Side-chain replacements in a minibinder against a Luteibacter protein

The target is a DNA-binding domain-containing protein from Luteibacter.

Target sequence: MKLVDLQRALLASLNDAGTPVTADPRGVRVYANNHRGQLLGSLRDTYERVALWMGDEVFETLALAYIDQNPSAAWSLNHYGQSFPAYLAGACPLPDPVAELAWLDHALRQTFYSHDVVPLALREAAVIDWEQANFAFVPSLRFGHVHTNAAAIWSALSAGTHPPTPSLLLAPAAVRVWRSELSPRFVSMPPHETASLDLAMAGGTFGDICALLNTHMPDGDTAATAAQLLREWFEDGLVVSVA

Starting binder sequence: SKIEEFEDLLLELRELRKEKIGIDDEENENLLDNYDEDEFSFEFFYFKEQVKDSPEEYLETIKKLLKKLTDNEEDVEEVLEKYKKIVEFVLENK

Structure prediction before any mutation:
Amino acid sequence: MKLVDLQRALLASLNDAGTPVTADPRGVRVYANNHRGQLLGSLRDTYERVALWMGDEVFETLALAYIDQNPSAAWSLNHYGQSFPAYLAGACPLPDPVAELAWLDHALRQTFYSHDVVPLALREAAVIDWEQANFAFVPSLRFGHVHTNAAAIWSALSAGTHPPTPSLLLAPAAVRVWRSELSPRFVSMPPHETASLDLAMAGGTFGDICALLNTHMPDGDTAATAAQLLREWFEDGLVVSVA
Amino acid sequence: SKIEEFEDLLLELRELRKEKIGIDDEENENLLDNYDEDEFSFEFFYFKEQVKDSPEEYLETIKKLLKKLTDNEEDVEEVLEKYKKIVEFVLENK
Repeated sequence: MKLVDLQRALLASLNDAGTPVTADPRGVRVYANNHRGQLLGSLRDTYERVALWMGDEVFETLALAYIDQNPSAAWSLNHYGQSFPAYLAGACPLPDPVAELAWLDHALRQTFYSHDVVPLALREAAVIDWEQANFAFVPSLRFGHVHTNAAAIWSALSAGTHPPTPSLLLAPAAVRVWRSELSPRFVSMPPHETASLDLAMAGGTFGDICALLNTHMPDGDTAATAAQLLREWFEDGLVVSVA
Repeated sequence: SKIEEFEDLLLELRELRKEKIGIDDEENENLLDNYDEDEFSFEFFYFKEQVKDSPEEYLETIKKLLKKLTDNEEDVEEVLEKYKKIVEFVLENK
């Protein structure tokens, strides 16, 4: 399905449901210098891929309705719209991964508000006892669970290529999000990485990760799998310290 | 083994989704085609962890998403029943 055809279907569905579409070509300028316009600009900046997915008319209509229901104390526009993904899940009538696409947009945007850190290189790690070693990860690191192919759609929209048809993943997946220097990044994780990262972020040691892997890989090479996880985490710049 | 049975259930679900809903899980994006038994063991563990506290909420999320992919209510219920069988399987097996 072409993106423009999806956008037209969304617009038609909103009109059929009796939701008025706000499409005044001059109205954009009216909002630029007031609180409502600042909030709309904040939502556009945060949810750029959502806006590309829906088209400008649908996005602006839903964003303004959200703003009217969610007035801001306005002390920080950078954090406005945290509940917008949940709002879109209820408000968008067409088949979508839109809530998960919005979650990803928001998660990636939030990485810009994390403190800068220099990640530790693996060659510089001076660990005496890996079994007892705890990880500290970069402050931008987070992960979430997805049921749809929103990550693939996000990547296609970012590249300006034809996005895949919205779909439901066969099994739930996890996506980790972080910032590498000035570049927000994400990857989908295999289940063994998800379980290991969740354990490490909860304060588990590398020894605890190895025990977890060994429980599920009694005939497998636990050491090789653990070593590969370490290499990937360090290569992606996730680790600030380990000791 | 329970991991082999879990794998069979997931592969049956994949085929049912394709047949009834038209979902095509491209092989490069569907990690299950590249899984060995160890990775299915992790998939079992992770799936169980995702659903154990609120299996009804998981199934409602799946139902909502399936309804957005097809208007055929009978096909939605058939696919959802397969999801329910998998949830029950993972919760009953340690």

Every structure and outcome here comes from computer prediction, and none from laboratory measurement.

Step 1. With the starting binder as our template, the design to beat, what does Tyr83Arg do in helix 5?

Result: The variant is predicted to bind better and becomes the template. Tyr83 only grazes target Leu168, Leu169 and Leu170, whereas arginine hydrogen-bonds to the backbone of Leu169 and Leu170. A long, flexible donor seems well suited to reaching this loop's carbonyls.

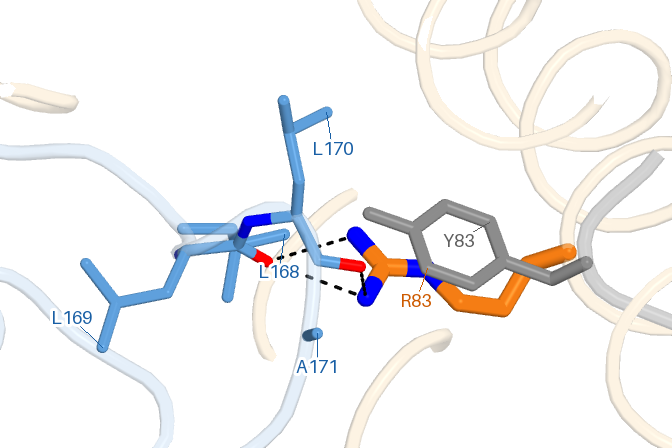
Tyr83Arg, with the old side chain in gray, the new one in orange, and target Leu168 through Ala171 in blue. Throughout, dashed lines are the polar contacts of just the one model drawn; some don't hold up in repeat predictions, and the text doesn't count them.

Step 2. What comes of removing a charge from helix 3 with Asp38Asn?

Result: Predicted binding is about the same, so the template stands. Asparagine keeps the contact with target Met217 and adds hydrogen bonds to target Thr225 and the Asp221 backbone. However, the pose shifts, and binder Glu39 loses contact with target Pro191 and the His192 backbone. The gains and losses may cancel.

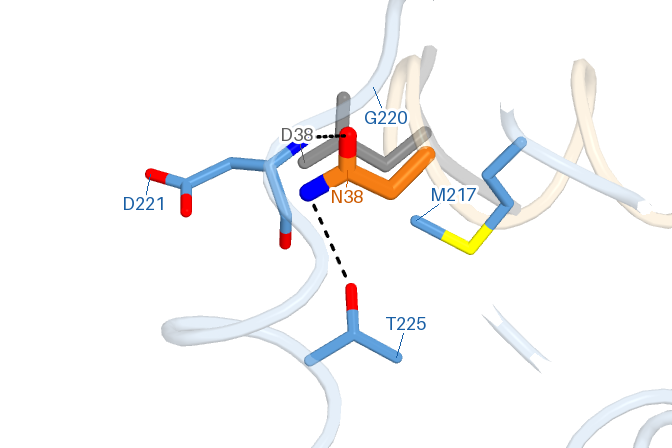
Asp38Asn near target Met217, Asp221 and Thr225, with the old binder overlaid on the new pose.

Step 3. How does a larger, aromatic side chain fare in helix 4, as in Leu69Tyr?

Result: It underperforms in silico and is set aside. Leu69 hardly reaches target Pro166, while tyrosine lies against target Pro95, Ser167 and Leu168 and hydrogen-bonds to the backbone of the latter two. These richer contacts do not explain the decline.

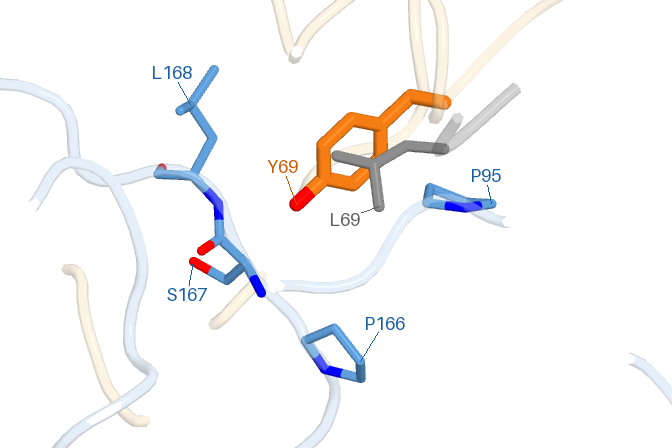
Leu69Tyr beside target Pro95, Pro166, Ser167 and Leu168.

Step 4. What if Glu43Tyr trades an acid for a ring in helix 3?

Result: Binding is predicted to be worse, and Glu43 stays. Both side chains touch target Ala171 and Pro191, and tyrosine adds a hydrogen bond to the Ala171 backbone. Binder Gln50, though, loses its contact with target Pro172, so accommodating the ring may disturb the fit farther along the helix.

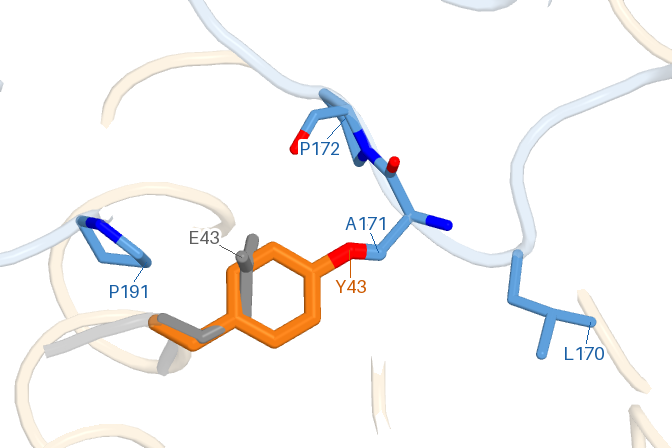
Glu43Tyr with target Ala171, Pro172 and Pro191.

Step 5. One turn earlier on that helix, what is the effect of Glu39Phe?

Result: This replacement underperforms by a wide margin in silico and is dropped. Glu39 rests against target Pro191 and His192 and hydrogen-bonds to both the side chain and backbone of His192. Phenylalanine still touches the histidine but cannot form those bonds, a likely reason for the loss. Binder Tyr35 and Glu43 also part from target Pro191.

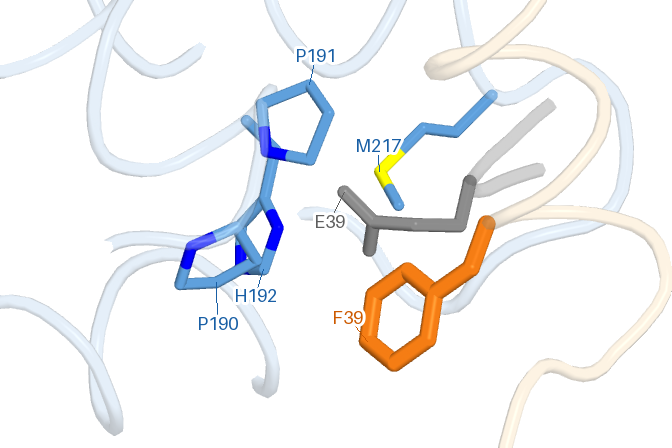
Glu39Phe near target Pro190, Pro191, His192 and Met217.

Step 6. Tryptophan's ring carries a hydrogen-bond donor. How does Glu39Trp compare with the template?

Result: It is predicted to bind far worse, so Glu39 remains. Tryptophan finds no stable contact with the target, and the bonds to target His192 vanish again. Binder Glu37 also ends up near target Asp219, a like charge. Both aromatic replacements suggest that this site needs a slimmer side chain that accepts hydrogen bonds.

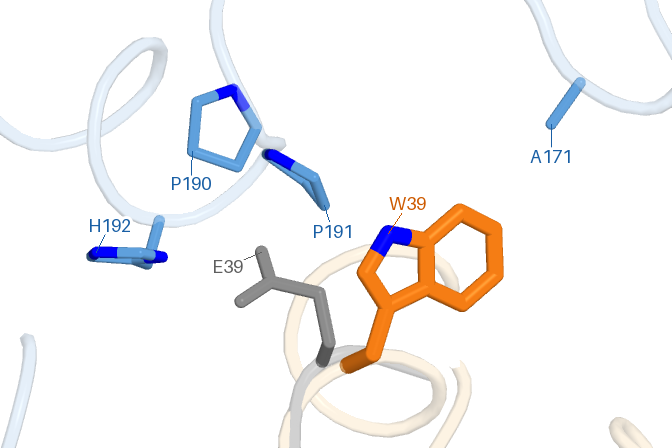
Glu39Trp with target Ala171, Pro190, Pro191 and His192.

Step 7. What happens when tryptophan goes into helix 4, as Lys68Trp?

Result: Computed binding is much worse, and the template is unchanged. Lys68 lies along target Leu94 and Pro95, whereas tryptophan meets target Pro95 and Pro166. Elsewhere, binder Asn28 and Ser41 lose their hydrogen bonds to target Ser167 and His216, respectively. Some new packing appears, but the bulky ring may unsettle polar contacts across the interface.

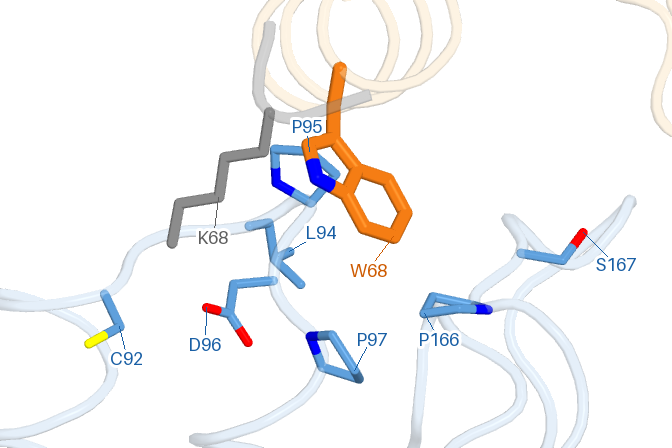
Lys68Trp among target Leu94, Pro95, Asp96 and Pro166.

Step 8. What do we get from Glu39Pro + Phe47Met, both in helix 3?

Result: The pair heavily underperforms in silico and is discarded. No reliable bound arrangement emerges, so the new contacts are unknown. Proline removes the side chain that bonds to target His192 and may distort the helix, while methionine replaces a ring resting on target Ala171 and Pro172. Either or both could be responsible.

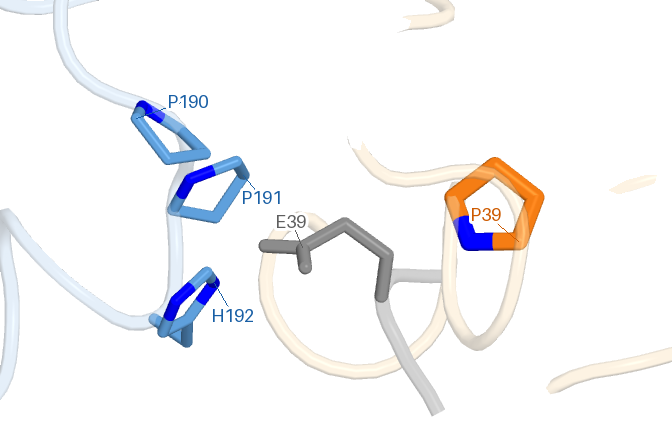
Glu39Pro near target Pro190, Pro191 and His192, with the variant overlaid on the earlier design's pose.

Step 9. Tyr58Phe removes just a hydroxyl from helix 4. Does that register?

Result: The variant is predicted to bind worse, so Tyr58 is kept. Tyrosine touches target His147, but phenylalanine holds no lasting contact, and binder Glu39 loses its hydrogen bonds to target His192. The hydroxyl may help seat the ring, although no hydrogen bond from it to the target is seen.

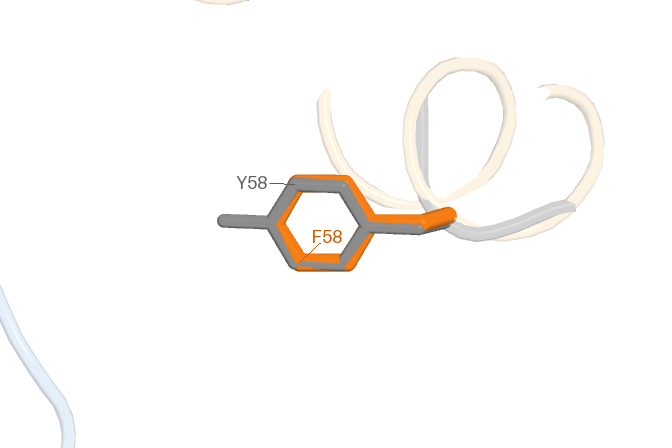
Tyr58Phe, with the old binder overlaid on the new pose and no target residue near enough to draw.

Step 10. In helix 1, what follows from the shorter, neutral side chain of Arg17Gln?

Result: It outperforms the template in silico and takes its place. Glutamine keeps the hydrogen bond to the backbone of target Leu168 but gives up contact with Leu170. Binder Phe45 gains packing against target Leu212, while binder Asn28 and Arg83 lose bonds to target Ser167 and Leu170, respectively. A neutral donor appears sufficient, but these mixed changes leave the gain unexplained.

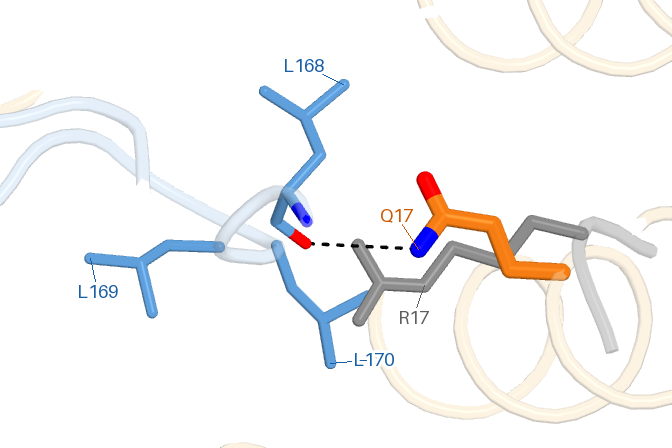
Arg17Gln beside target Leu168, Leu169 and Leu170.

Step 11. Suppose side chains in helices 3 and 4 shrink together. How does Gln50Ser + Lys68Ser do?

Result: The pair ties with the template in silico and is not adopted. Ser50 retains contact with target Pro172 but not His145. Ser68 still touches target Pro95 but lacks the lysine's hydrogen bond to the backbone of target Cys92. Binder Gln17 also loses its bond to target Leu168. Neither long side chain seems essential here.

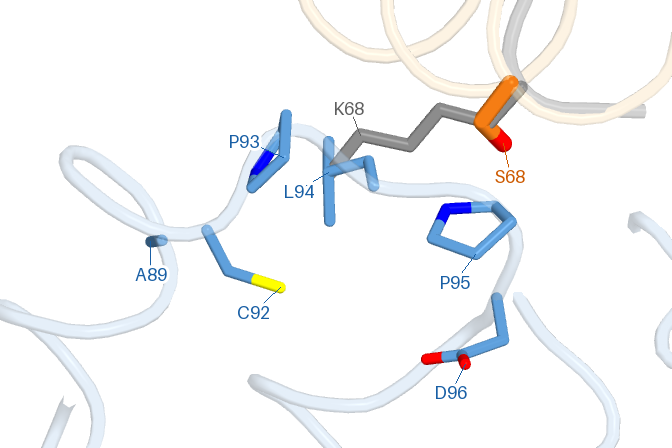
Lys68Ser with target Ala89, Cys92, Leu94 and Pro95.

Step 12. What does the interface make of Leu66Tyr in helix 4?

Result: Predicted binding is far worse, and Leu66 stays. Leucine makes a hydrophobic contact with target Leu168, whereas the tyrosine variant cannot be placed on the target with confidence. The larger, polar-tipped ring may fit poorly there or disturb the binder's own packing.

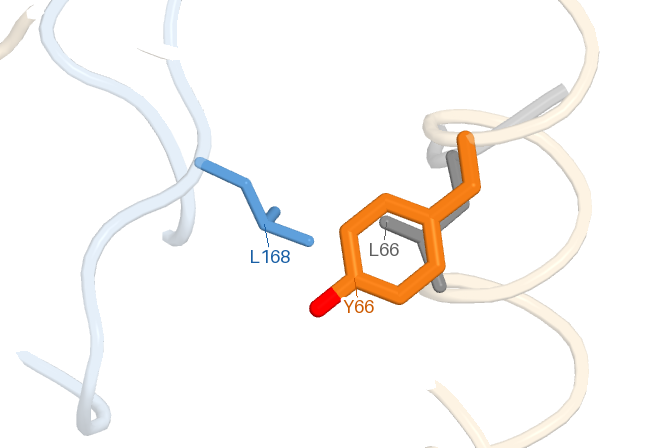
Leu66Tyr next to target Leu168, with the variant overlaid on the earlier design's pose.

Step 13. Staying in helix 4, how does Leu65Lys + Leu69Tyr turn out?

Result: The combination is predicted to bind better and becomes the template. Lys65 preserves leucine's contacts with target Thr148 and Leu168, reaches His147, and forms a salt bridge with target Asp96. Leu69 in the outgoing template lies against target Pro166, Ser167 and Leu168; tyrosine instead meets Pro95 and hydrogen-bonds to the backbone of Pro166 and Ser167.

Recall that Leu69Tyr alone underperforms on an earlier template. Lysine, with a hydrocarbon stem for packing and a charged tip for pairing, may make the difference. It is never tested alone, however, so the credit belongs to the pair.

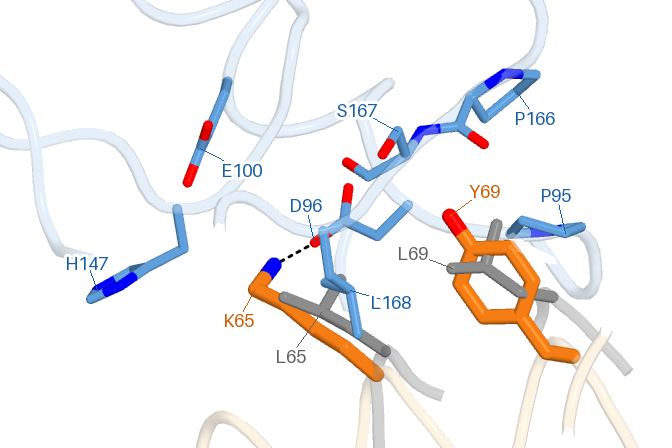
Leu65Lys + Leu69Tyr among target Pro95, Asp96, His147, Pro166, Ser167 and Leu168.

Step 14. What about Glu27Phe + Arg83Tyr, which alters helix 2 and restores the original residue in helix 5?

Result: This variant underperforms severely in silico and is dropped, with no trustworthy bound structure to inspect. In the template, Glu27 touches target Asn149 and Arg83 hydrogen-bonds to the backbone of target Leu169. Losing arginine plausibly hurts, given step 1, but the phenylalanine's share cannot be separated.

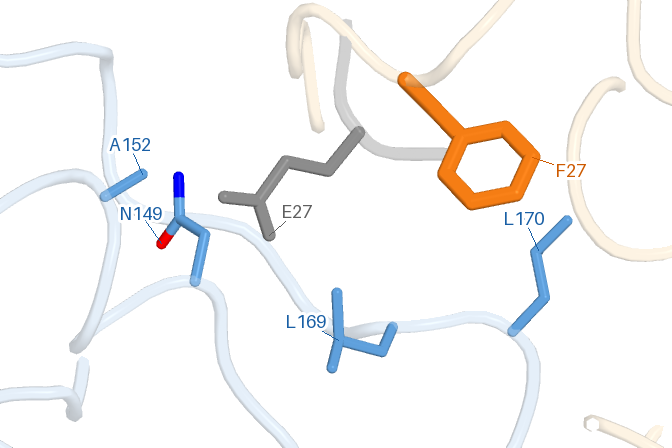
Glu27Phe near target Asn149, Ala152 and Leu169, with the variant overlaid on the earlier design's pose.

Step 15. Does swapping polar for hydrophobic with Gln50Ile matter in helix 3?

Result: Predicted binding is essentially unchanged, and the template keeps Gln50. Isoleucine loses the hydrogen bond to target His145 but still sits against His145 and Pro172, while binder Lys65 gains a salt bridge with target Glu100. The lost bond may be worth little, or the new pairing may offset it.

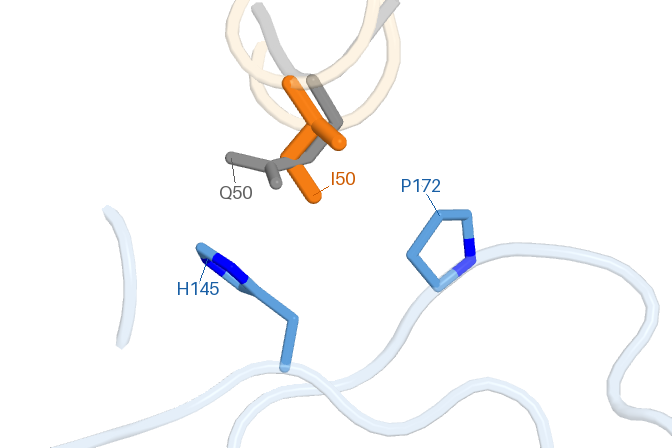
Gln50Ile beside target His145 and Pro172.

Step 16. What if charged residues in helices 1 and 3 turn hydrophobic, as in Arg14Phe + Asp38Met?

Result: The pair is predicted to bind much worse, and the template stands. Arg14 rests on target Leu170 and Asp38 on target Met217, but the variant's placement is too uncertain to assign contacts. A hydrophobic neighbor apparently does not guarantee that a hydrophobic replacement fits, though neither change can be blamed individually.

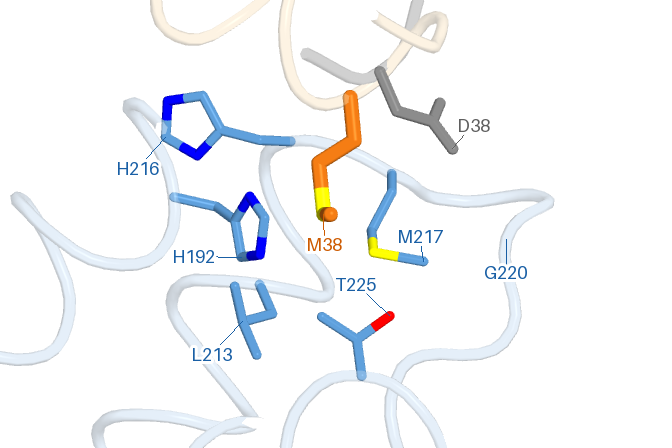
Asp38Met with target His192, Leu213, His216 and Met217.

The best design overall carries Arg17Gln + Leu65Lys + Leu69Tyr + Tyr83Arg. It is predicted to bind far better than the start, with a confidently modelled interface.

Final binder sequence: SKIEEFEDLLLELRELQKEKIGIDDEENENLLDNYDEDEFSFEFFYFKEQVKDSPEEYLETIKKKLKKYTDNEEDVEEVLEKRKKIVEFVLENK

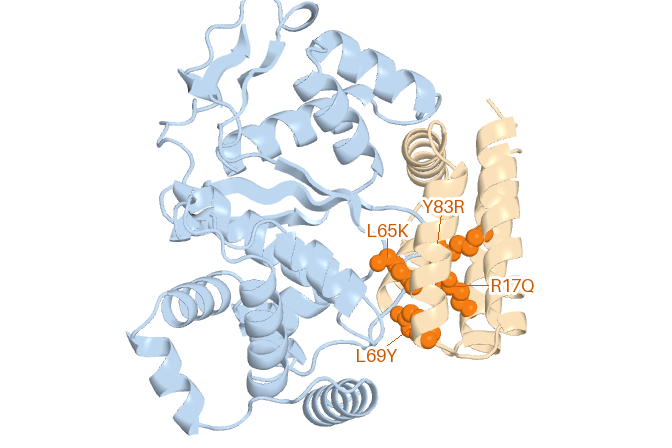
The whole final complex, with the target in pale blue, the binder in pale orange, and side chains that differ from the start as orange spheres.

So what does this target want from a binder? Along the target loop from Pro166 to Leu170, the predictions favor side chains that hydrogen-bond to backbone, as binder Gln17, Asn28, Tyr69 and Arg83 can, although the Gln17 bond is absent from the final model. They also favor nonpolar cover for the loop's leucines, with binder Leu10, Leu13 and Leu32 on target Leu170 and binder Leu66 on target Leu168. Nearby, a long positive side chain at binder position 65 pairs with target Asp96 and is favored together with Tyr69.

Binder helix 3 carries the other main patch. Its aromatic Phe42, Phe45, Tyr46 and Phe47 cover a target surface that includes His145, Pro172, Pro191, Leu212 and His216, though none is tested alone. The predictions prefer a hydrogen-bond acceptor, glutamate, at binder position 39 facing target His192, and tyrosine over phenylalanine at position 58 in helix 4. Position 50 is more tolerant.

The predictions disfavor aromatic replacements at binder positions 39, 43, 66 and 68, as well as the tested pairs that exchange charged interface residues for nonpolar ones. They favor polar groups within reach of target backbone or an opposite charge, but a new hydrogen bond must always be weighed against what the rest of the interface gives up.